Engineer: This site asks a binder to cover a greasy, aromatic pocket while also satisfying the charged side chains and exposed loop backbone around its rim. The target is a bacterial FKBP-type peptidyl-prolyl cis-trans isomerase, and the design is a helical minibinder of 86 residues.

The target sequence is: MTTNPSGLQFEDTEVGTGLEAKAGQRVTVHYTGWLFKNGNKGKKFDSSKDRGDPFRFALGGGEVIRGWDEGVQGMKVGGTRMLVIPADMGYGARGAGGVIPPNATLLFEVELLSV

The starting binder is: MKYEEKMKRFARERKLAEFFNVMYEELKPIFEEYFDPEDDEELQSALFGAFLKLLVEGRRAGISFDDVQDMINEVVELLREEFASR

Here is the predicted structure of the unmutated complex.
Amino acid sequence: MTTNPSGLQFEDTEVGTGLEAKAGQRVTVHYTGWLFKNGNKGKKFDSSKDRGDPFRFALGGGEVIRGWDEGVQGMKVGGTRMLVIPADMGYGARGAGGVIPPNATLLFEVELLSV
Amino acid sequence: MKYEEKMKRFARERKLAEFFNVMYEELKPIFEEYFDPEDDEELQSALFGAFLKLLVEGRRAGISFDDVQDMINEVVELLREEFASR
């Protein structure tokens, strides 16, 4: 597990063989998200795989939480990366509509499908 | 009703008021399909997917991330109260 200066932690569980994701590109991912508490995977709050609904966004464009904008950069298509996102790079004190509680650390498994 | 009060708060900023209405109309069908006072898990998952989409849409419309996040939280609170009272 690598820890960036921002406090974001990541680890590639699979290194992709395709194109590298760079800021400015529109990327498509599958994700699964869990609350992360005391170094452990907590409650799963969503998986795009369960819905068959890949998610597409402009990387580095501020369309998503900072942990995704930083953490997806450098992935290669076909790869899978675990992200541990501190609250200040996630949904902060505001949380997300009763789905993400205030000040939550998040664990995401992100699979890069295309750039 | 509470919806009309929320619209009035955003009236001086037309962009925010219009996006608030977009959020309400996009999230309401999710509540119609998945709201269950005894089991919130399917609703939570469907809501999270919609939140990601709405964050992208709001940012593309030039609305700050904080404002989009605040509006999502307000719309969901409004809808939970409406559906809990049915």

Analyst: The binder meets the site with its third and fourth helices. All the structures and effects on binding here are computed rather than measured, and may be mistaken.

Engineer: What does Phe10→Tyr do in the binder's first helix?

Analyst: It ranks far worse than the start. Phe10 has no consistent contact with the target, and the variant cannot be placed reliably. The added hydroxyl might disturb the binder's own packing, but the contacts give no explanation.

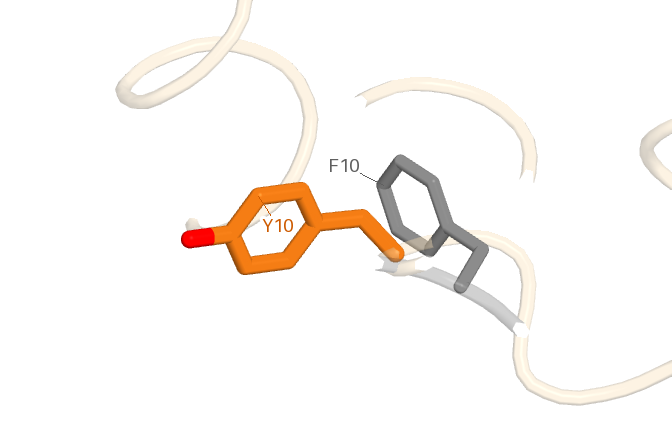
Phe10→Tyr is overlaid on the earlier pose, old side chain gray and new orange, with no target residue (blue in these close-ups) near enough to draw. Each close-up shows one of several predicted models, with close polar atoms joined by dashes; a bond that most other predictions lack is treated as absent in the text.

Engineer: And Glu26→Arg, in the second helix?

Analyst: This also ranks far worse than the start, leaving the binding pose uncertain. Binder Glu26 has no stable partner on the target, so the interface does not account for the effect of reversing its charge.

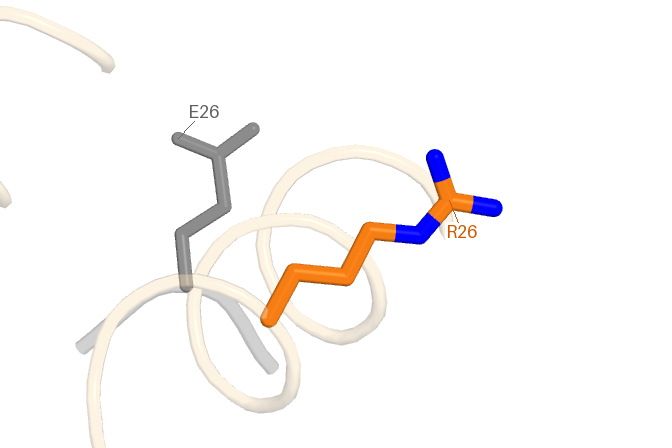
Glu26→Arg is overlaid on the earlier pose, with no target residue close enough to show.

Engineer: How about Gln44→Val/Val56→Lys, on the third helix?

Analyst: The ranking hardly moves. Val44 gives up a hydrogen bond to target Lys43 but lies against target Phe45 and Val99. Lys56 keeps valine's contacts with target Phe55 and Glu63, and reaches the target's Phe57 and Arg56 backbone. Gains and losses may cancel, and neither edit is kept.

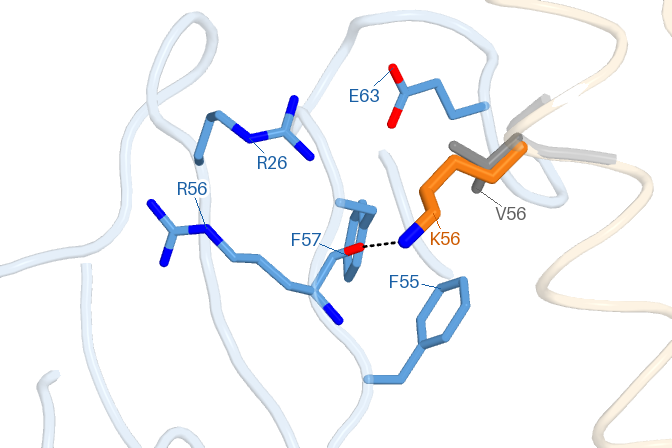
Val56→Lys is shown with target Arg26, Phe55, Arg56, Phe57 and Glu63.

Engineer: What comes of Leu47→Ile/Phe48→Trp?

Analyst: The modelled interaction gets weaker than the start's. Binder Phe48 sits in the pocket among target Tyr31, Phe45, Asp46, Tyr91, Val99, Ile100 and Phe108. Tryptophan meets the same residues, and Ile47 gains firmer contact with target Val99. The bigger ring may fit less comfortably, though the contacts do not show why the pair loses.

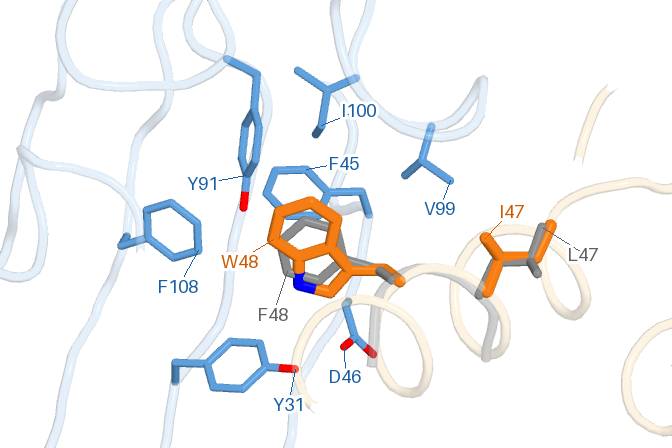
Leu47→Ile/Phe48→Trp is shown with target residues including Tyr31, Phe45, Tyr91 and Val99.

Engineer: On the fourth helix, what about Phe65→Val/Gln69→Arg?

Analyst: That ranks far worse. Phe65 rests on target Val64 and Ile65, which the short valine no longer covers. Gln69 hydrogen-bonds to the backbone of target Tyr91 and Gly95, whereas arginine loses those bonds and brings a positive charge near target Arg94. Either change could be costly.

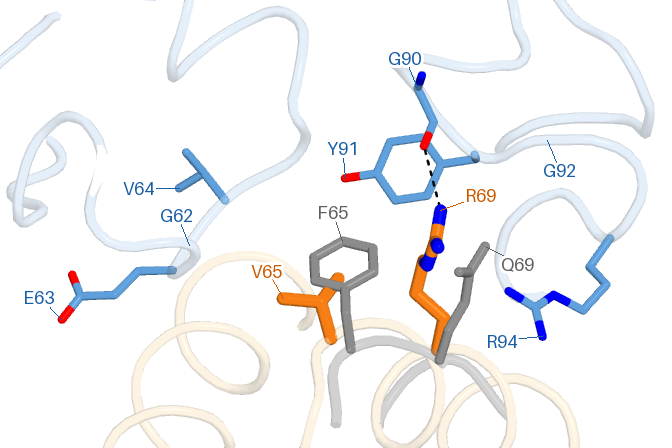
Phe65→Val/Gln69→Arg appears with target residues including Glu63, Val64, Tyr91 and Arg94.

Engineer: How does Lys28→Ala/Gln44→Ala fare?

Analyst: It ranks much worse than the start, with no dependable pose. Binder Lys28 makes no lasting target contact, while Gln44 touches target Lys43 and Val99. Alanine cannot supply glutamine's hydrogen bond and offers less surface, which may contribute.

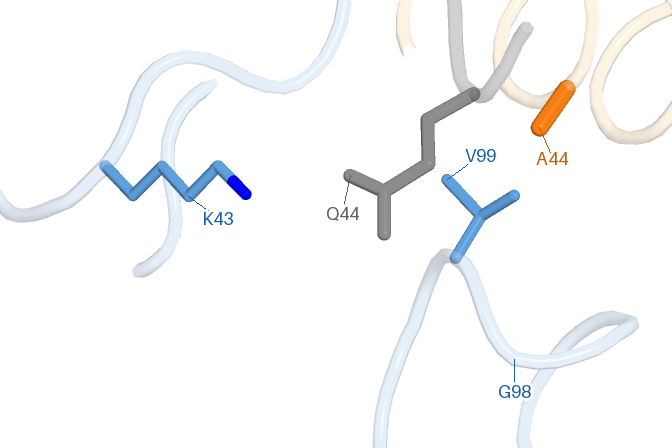
Gln44→Ala is overlaid on the earlier pose beside target Lys43, Gly98 and Val99.

Engineer: And Phe48→Val/Leu52→His?

Analyst: The modelled interaction gets far weaker. Val48 retains target Phe45, Asp46 and Val99 but loses Tyr31, Tyr91, Ile100 and Phe108, and binder Ser45 loses its hydrogen bond to target Asp46. His52 meets target Tyr31 and Phe55 as leucine does, but is more polar. An underfilled pocket is a plausible cause, although the edits are not separated.

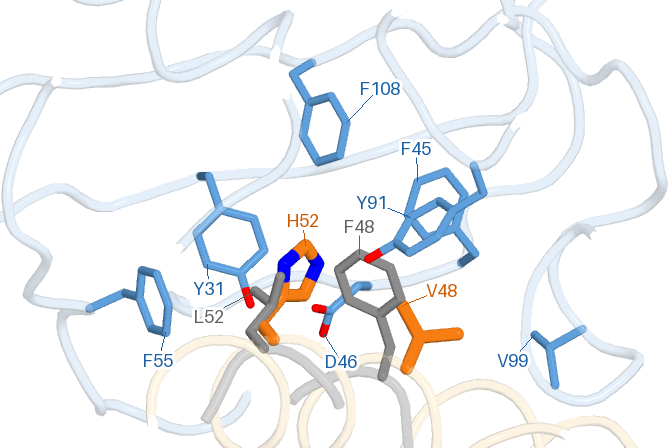
Phe48→Val/Leu52→His is shown with target residues including Tyr31, Phe45, Phe55 and Phe108.

Engineer: What happens with Phe51→Leu/Arg60→Phe?

Analyst: The pair ranks far worse, and its placement is unresolved. In the start, Phe51 lies on the target's loop at Ala96, Gly97 and Val99, and Arg60 forms a salt bridge with target Glu63. Phenylalanine at 60 would remove a like charge near target Arg26, but also forfeit that bridge.

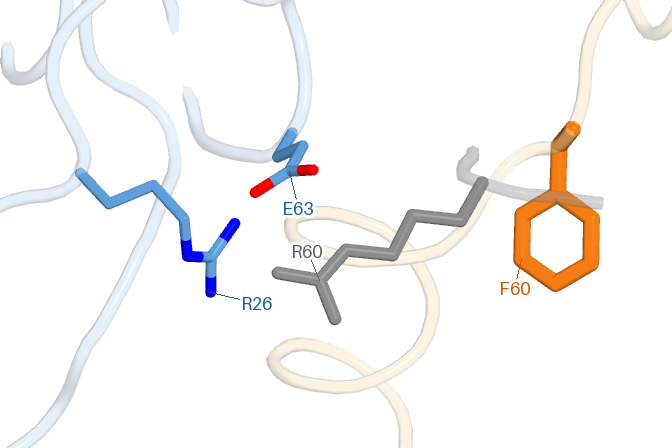
Arg60→Phe is overlaid on the earlier pose near target Arg26 and Glu63.

Engineer: What about Gln44→Ala/Asp70→Glu?

Analyst: It ranks far worse too, without a trustworthy pose. Binder Asp70 pairs with target Arg94, and glutamate keeps that charge on a longer arm. Alanine again removes the side chain that reaches target Lys43, so suspicion falls on it, without proof.

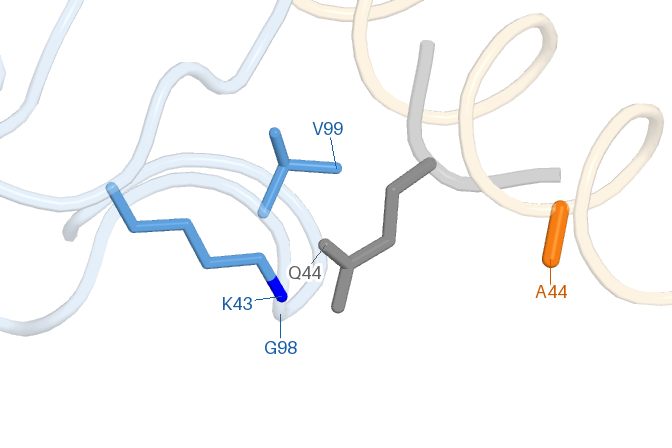
Gln44→Ala is superimposed on the earlier pose with target Lys43, Gly98 and Val99.

Engineer: And Gly49→Ala/Phe65→Thr?

Analyst: This ranks far worse, so the start remains the best design so far. No clear pose emerges. Gly49 grazes target Tyr31, Asp46 and Arg51, where a methyl group might crowd, and threonine would offer target Val64 and Ile65 much less nonpolar surface than Phe65 does.

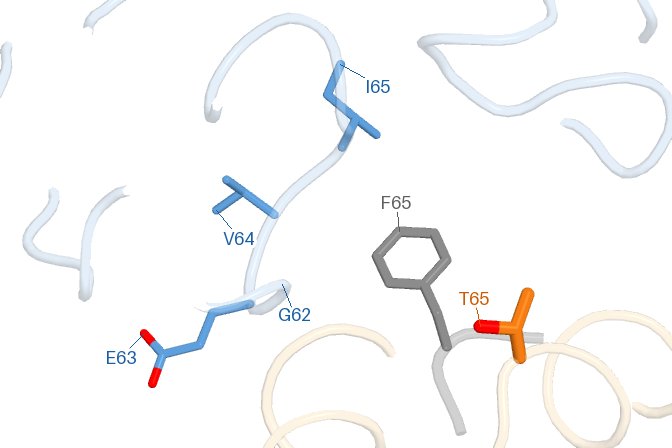
Phe65→Thr is overlaid on the earlier pose beside target Gly62, Glu63, Val64 and Ile65.

Engineer: What does the round with Gln44→Asn/Phe51→Val give?

Analyst: The modelled interaction gets stronger, and both edits carry forward. Asn44 stays against target Val99 without the bond to Lys43, and Val51 lets go of the target loop. Elsewhere, binder Leu47 settles onto target Val99 and binder Arg59 onto target Gly62. The helix may seat differently, since the edited residues' own contacts do not explain the gain.

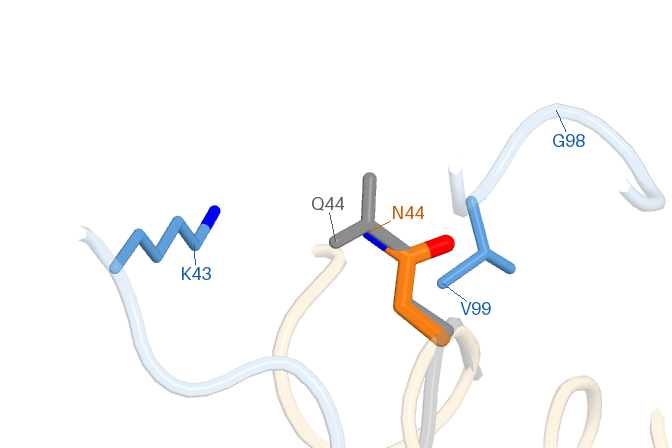
Gln44→Asn is shown with target Lys43, Gly98 and Val99.

Engineer: From there, how does Asn44→Met/Phe65→Lys do?

Analyst: It ranks far worse than the best design so far. Met44 touches target Val99 just as asparagine does. Lys65 hydrogen-bonds to the backbone of target Val64 but abandons the ring's packing against Val64 and Ile65, probably a poor trade on a nonpolar patch.

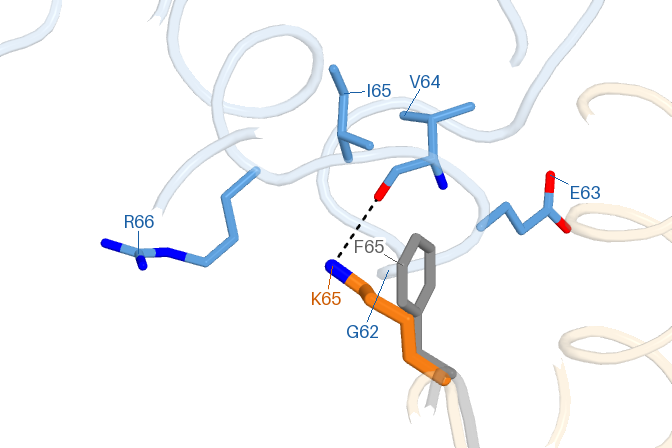
Phe65→Lys is shown beside the target stretch from Gly62 to Arg66.

Engineer: And Leu55→Gln alone, on the third helix?

Analyst: It ranks better and joins the best design so far. Leucine only brushes target Glu63 and Tyr91, and glutamine only brushes Glu63. Binder Gln69 meanwhile swaps its backbone bonds to target Tyr91 and Gly95 for packing against Tyr91. These small shifts leave the reason unclear.

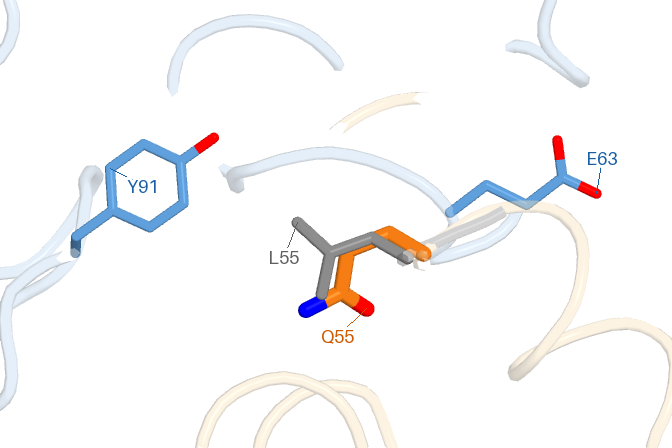
Leu55→Gln is shown with target Glu63 and Tyr91.

Engineer: What follows from Asn44→Ala/Gln55→Phe?

Analyst: The design ranks far worse and has no reliable placement. The edits shorten the side chain on target Val99 and put a nonpolar ring near target Glu63. Ala44 has now fared badly with three different partners, which is suggestive, though it never appears alone.

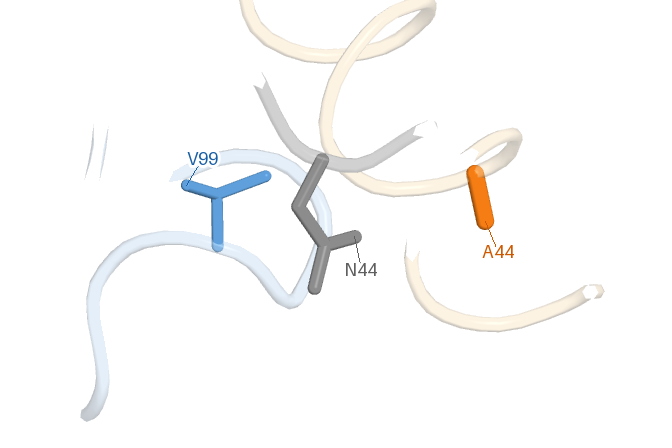
Asn44→Ala is overlaid on the earlier pose next to target Val99.

Engineer: How about Asn44→Phe/Leu52→Glu?

Analyst: Here the modelled interaction becomes much weaker. Phe44 adds target Gly98 to its Val99 contact. Glu52 keeps target Phe55 and hydrogen-bonds to Tyr91 but loses Tyr31, while binder Phe48 loses target Phe108. Burying a carboxylate among aromatic rings may cost more than the hydrogen bond returns.

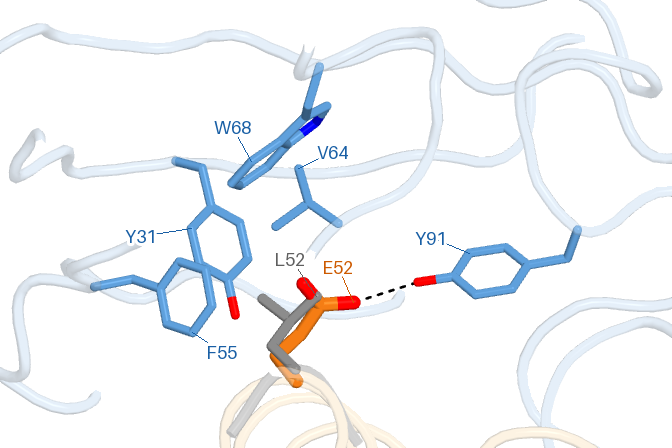
Leu52→Glu is shown among target Tyr31, Phe55, Val64, Trp68 and Tyr91.

Engineer: What does Glu26→Arg/Val51→Phe do?

Analyst: It ranks better, and both edits are kept. Where Val51 merely skims target Tyr91, the restored Phe51 covers target Ala96, Gly97 and Val99. Binder Asp40 gains a salt bridge to target Lys43, and the binder's Gly49 backbone bonds to target Asp46. Binder Arg26 still has no regular target contact. Since it does badly alone in the starting design, and Phe51 is removed in an earlier winning pair, these effects seem to depend on the surrounding sequence.

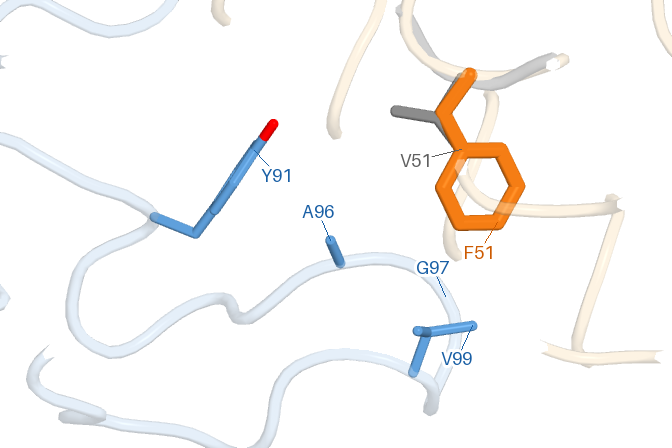
Val51→Phe is shown with target Tyr91, Ala96, Gly97 and Val99.

Engineer: And Gln55→Tyr?

Analyst: It comes out about level with the best design so far and is not kept. Tyrosine leans on target Tyr91, where glutamine only grazes Glu63. Binder Gln69 gives up its own packing on Tyr91 and regains its backbone bonds, so the changes may offset each other.

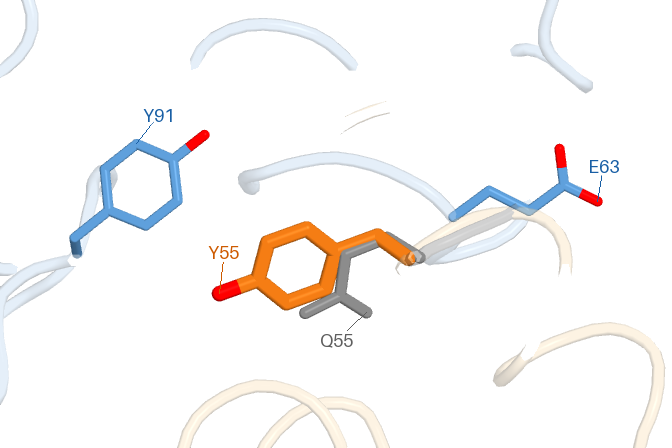
Gln55→Tyr is shown with target Glu63 and Tyr91.

Engineer: What about Ile72→Leu/Val76→Ala, on the fourth helix?

Analyst: The ranking is essentially unchanged, and neither edit carries forward. Either residue at 72 just reaches target Gly97, and Ala76 sits against that glycine as valine does. Binder Arg80 picks up target Gly98. This edge appears to tolerate modest nonpolar swaps.

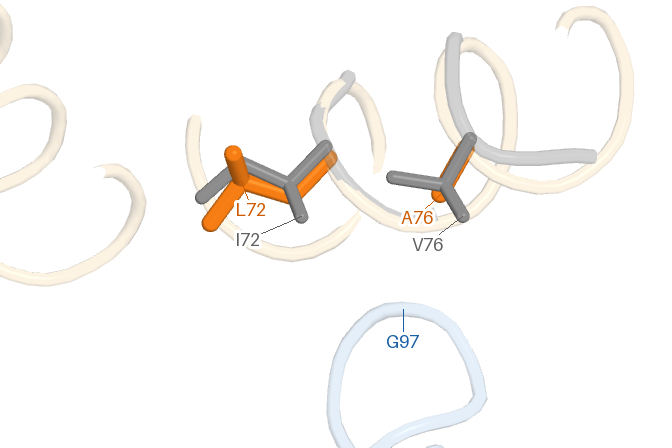
Ile72→Leu/Val76→Ala is shown beside target Gly97.

Engineer: How does Phe48→Arg/Ile72→Glu fare?

Analyst: The modelled interaction is far weaker. Of the target's pocket residues, Arg48 retains only Phe45 and Asp46, and the links from binder Asp40 to target Lys43 and binder Ser45 to target Asp46 disappear. Glu72 makes closer contact with target Ala96 and Gly97, but that probably cannot make up for replacing the pocket's ring with a charge.

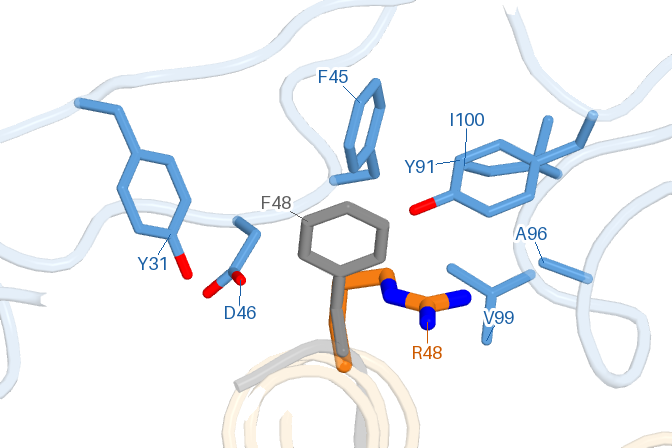
Phe48→Arg is shown with target residues including Tyr31, Phe45, Asp46 and Tyr91.

Engineer: Which design is best overall?

Analyst: The one carrying Glu26→Arg/Gln44→Asn/Leu55→Gln, with Phe51 back in place. It ranks far better than the start, and its interface is predicted with confidence.

Its sequence is: MKYEEKMKRFARERKLAEFFNVMYERLKPIFEEYFDPEDDEELNSALFGAFLKLQVEGRRAGISFDDVQDMINEVVELLREEFASR

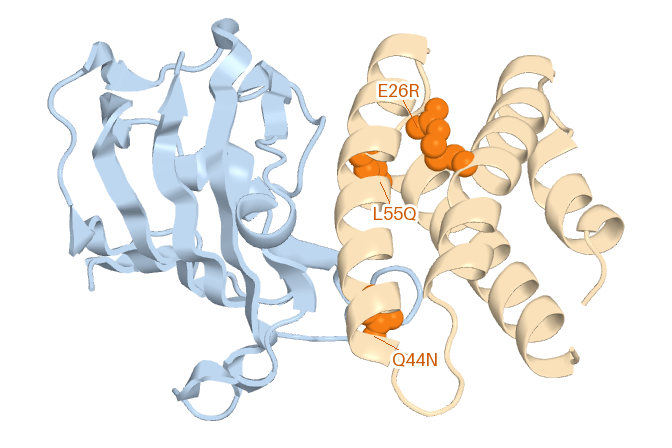
The whole final complex has the target in pale blue and the binder in pale orange, with side chains that differ from the start as orange spheres.

Engineer: So what does this target want from a binder?

Analyst: The predictions favor a nonpolar core: binder Phe48 in the aromatic pocket, Leu52 against target Tyr31 and Phe55, and Phe65 on target Val64 and Ile65. Binder Phe51 covers the loop around target Gly97, though valine serves in one context. At the rim, the favored design pairs Asp40 with target Lys43, Ser45 with target Asp46, Lys53 with target Asp53, and Asp66 and Asp70 with target Arg94, while Arg59, Asn73 and Arg80 bond to target loop backbone. Asparagine suits binder position 44, and glutamine or tyrosine suits 55.

The predictions disfavor designs that shrink, enlarge or charge binder position 48, make 52 polar, put a small or polar residue at 65, or cut 44 to alanine. Those warnings all come from paired edits, so each is an inference about the individual position.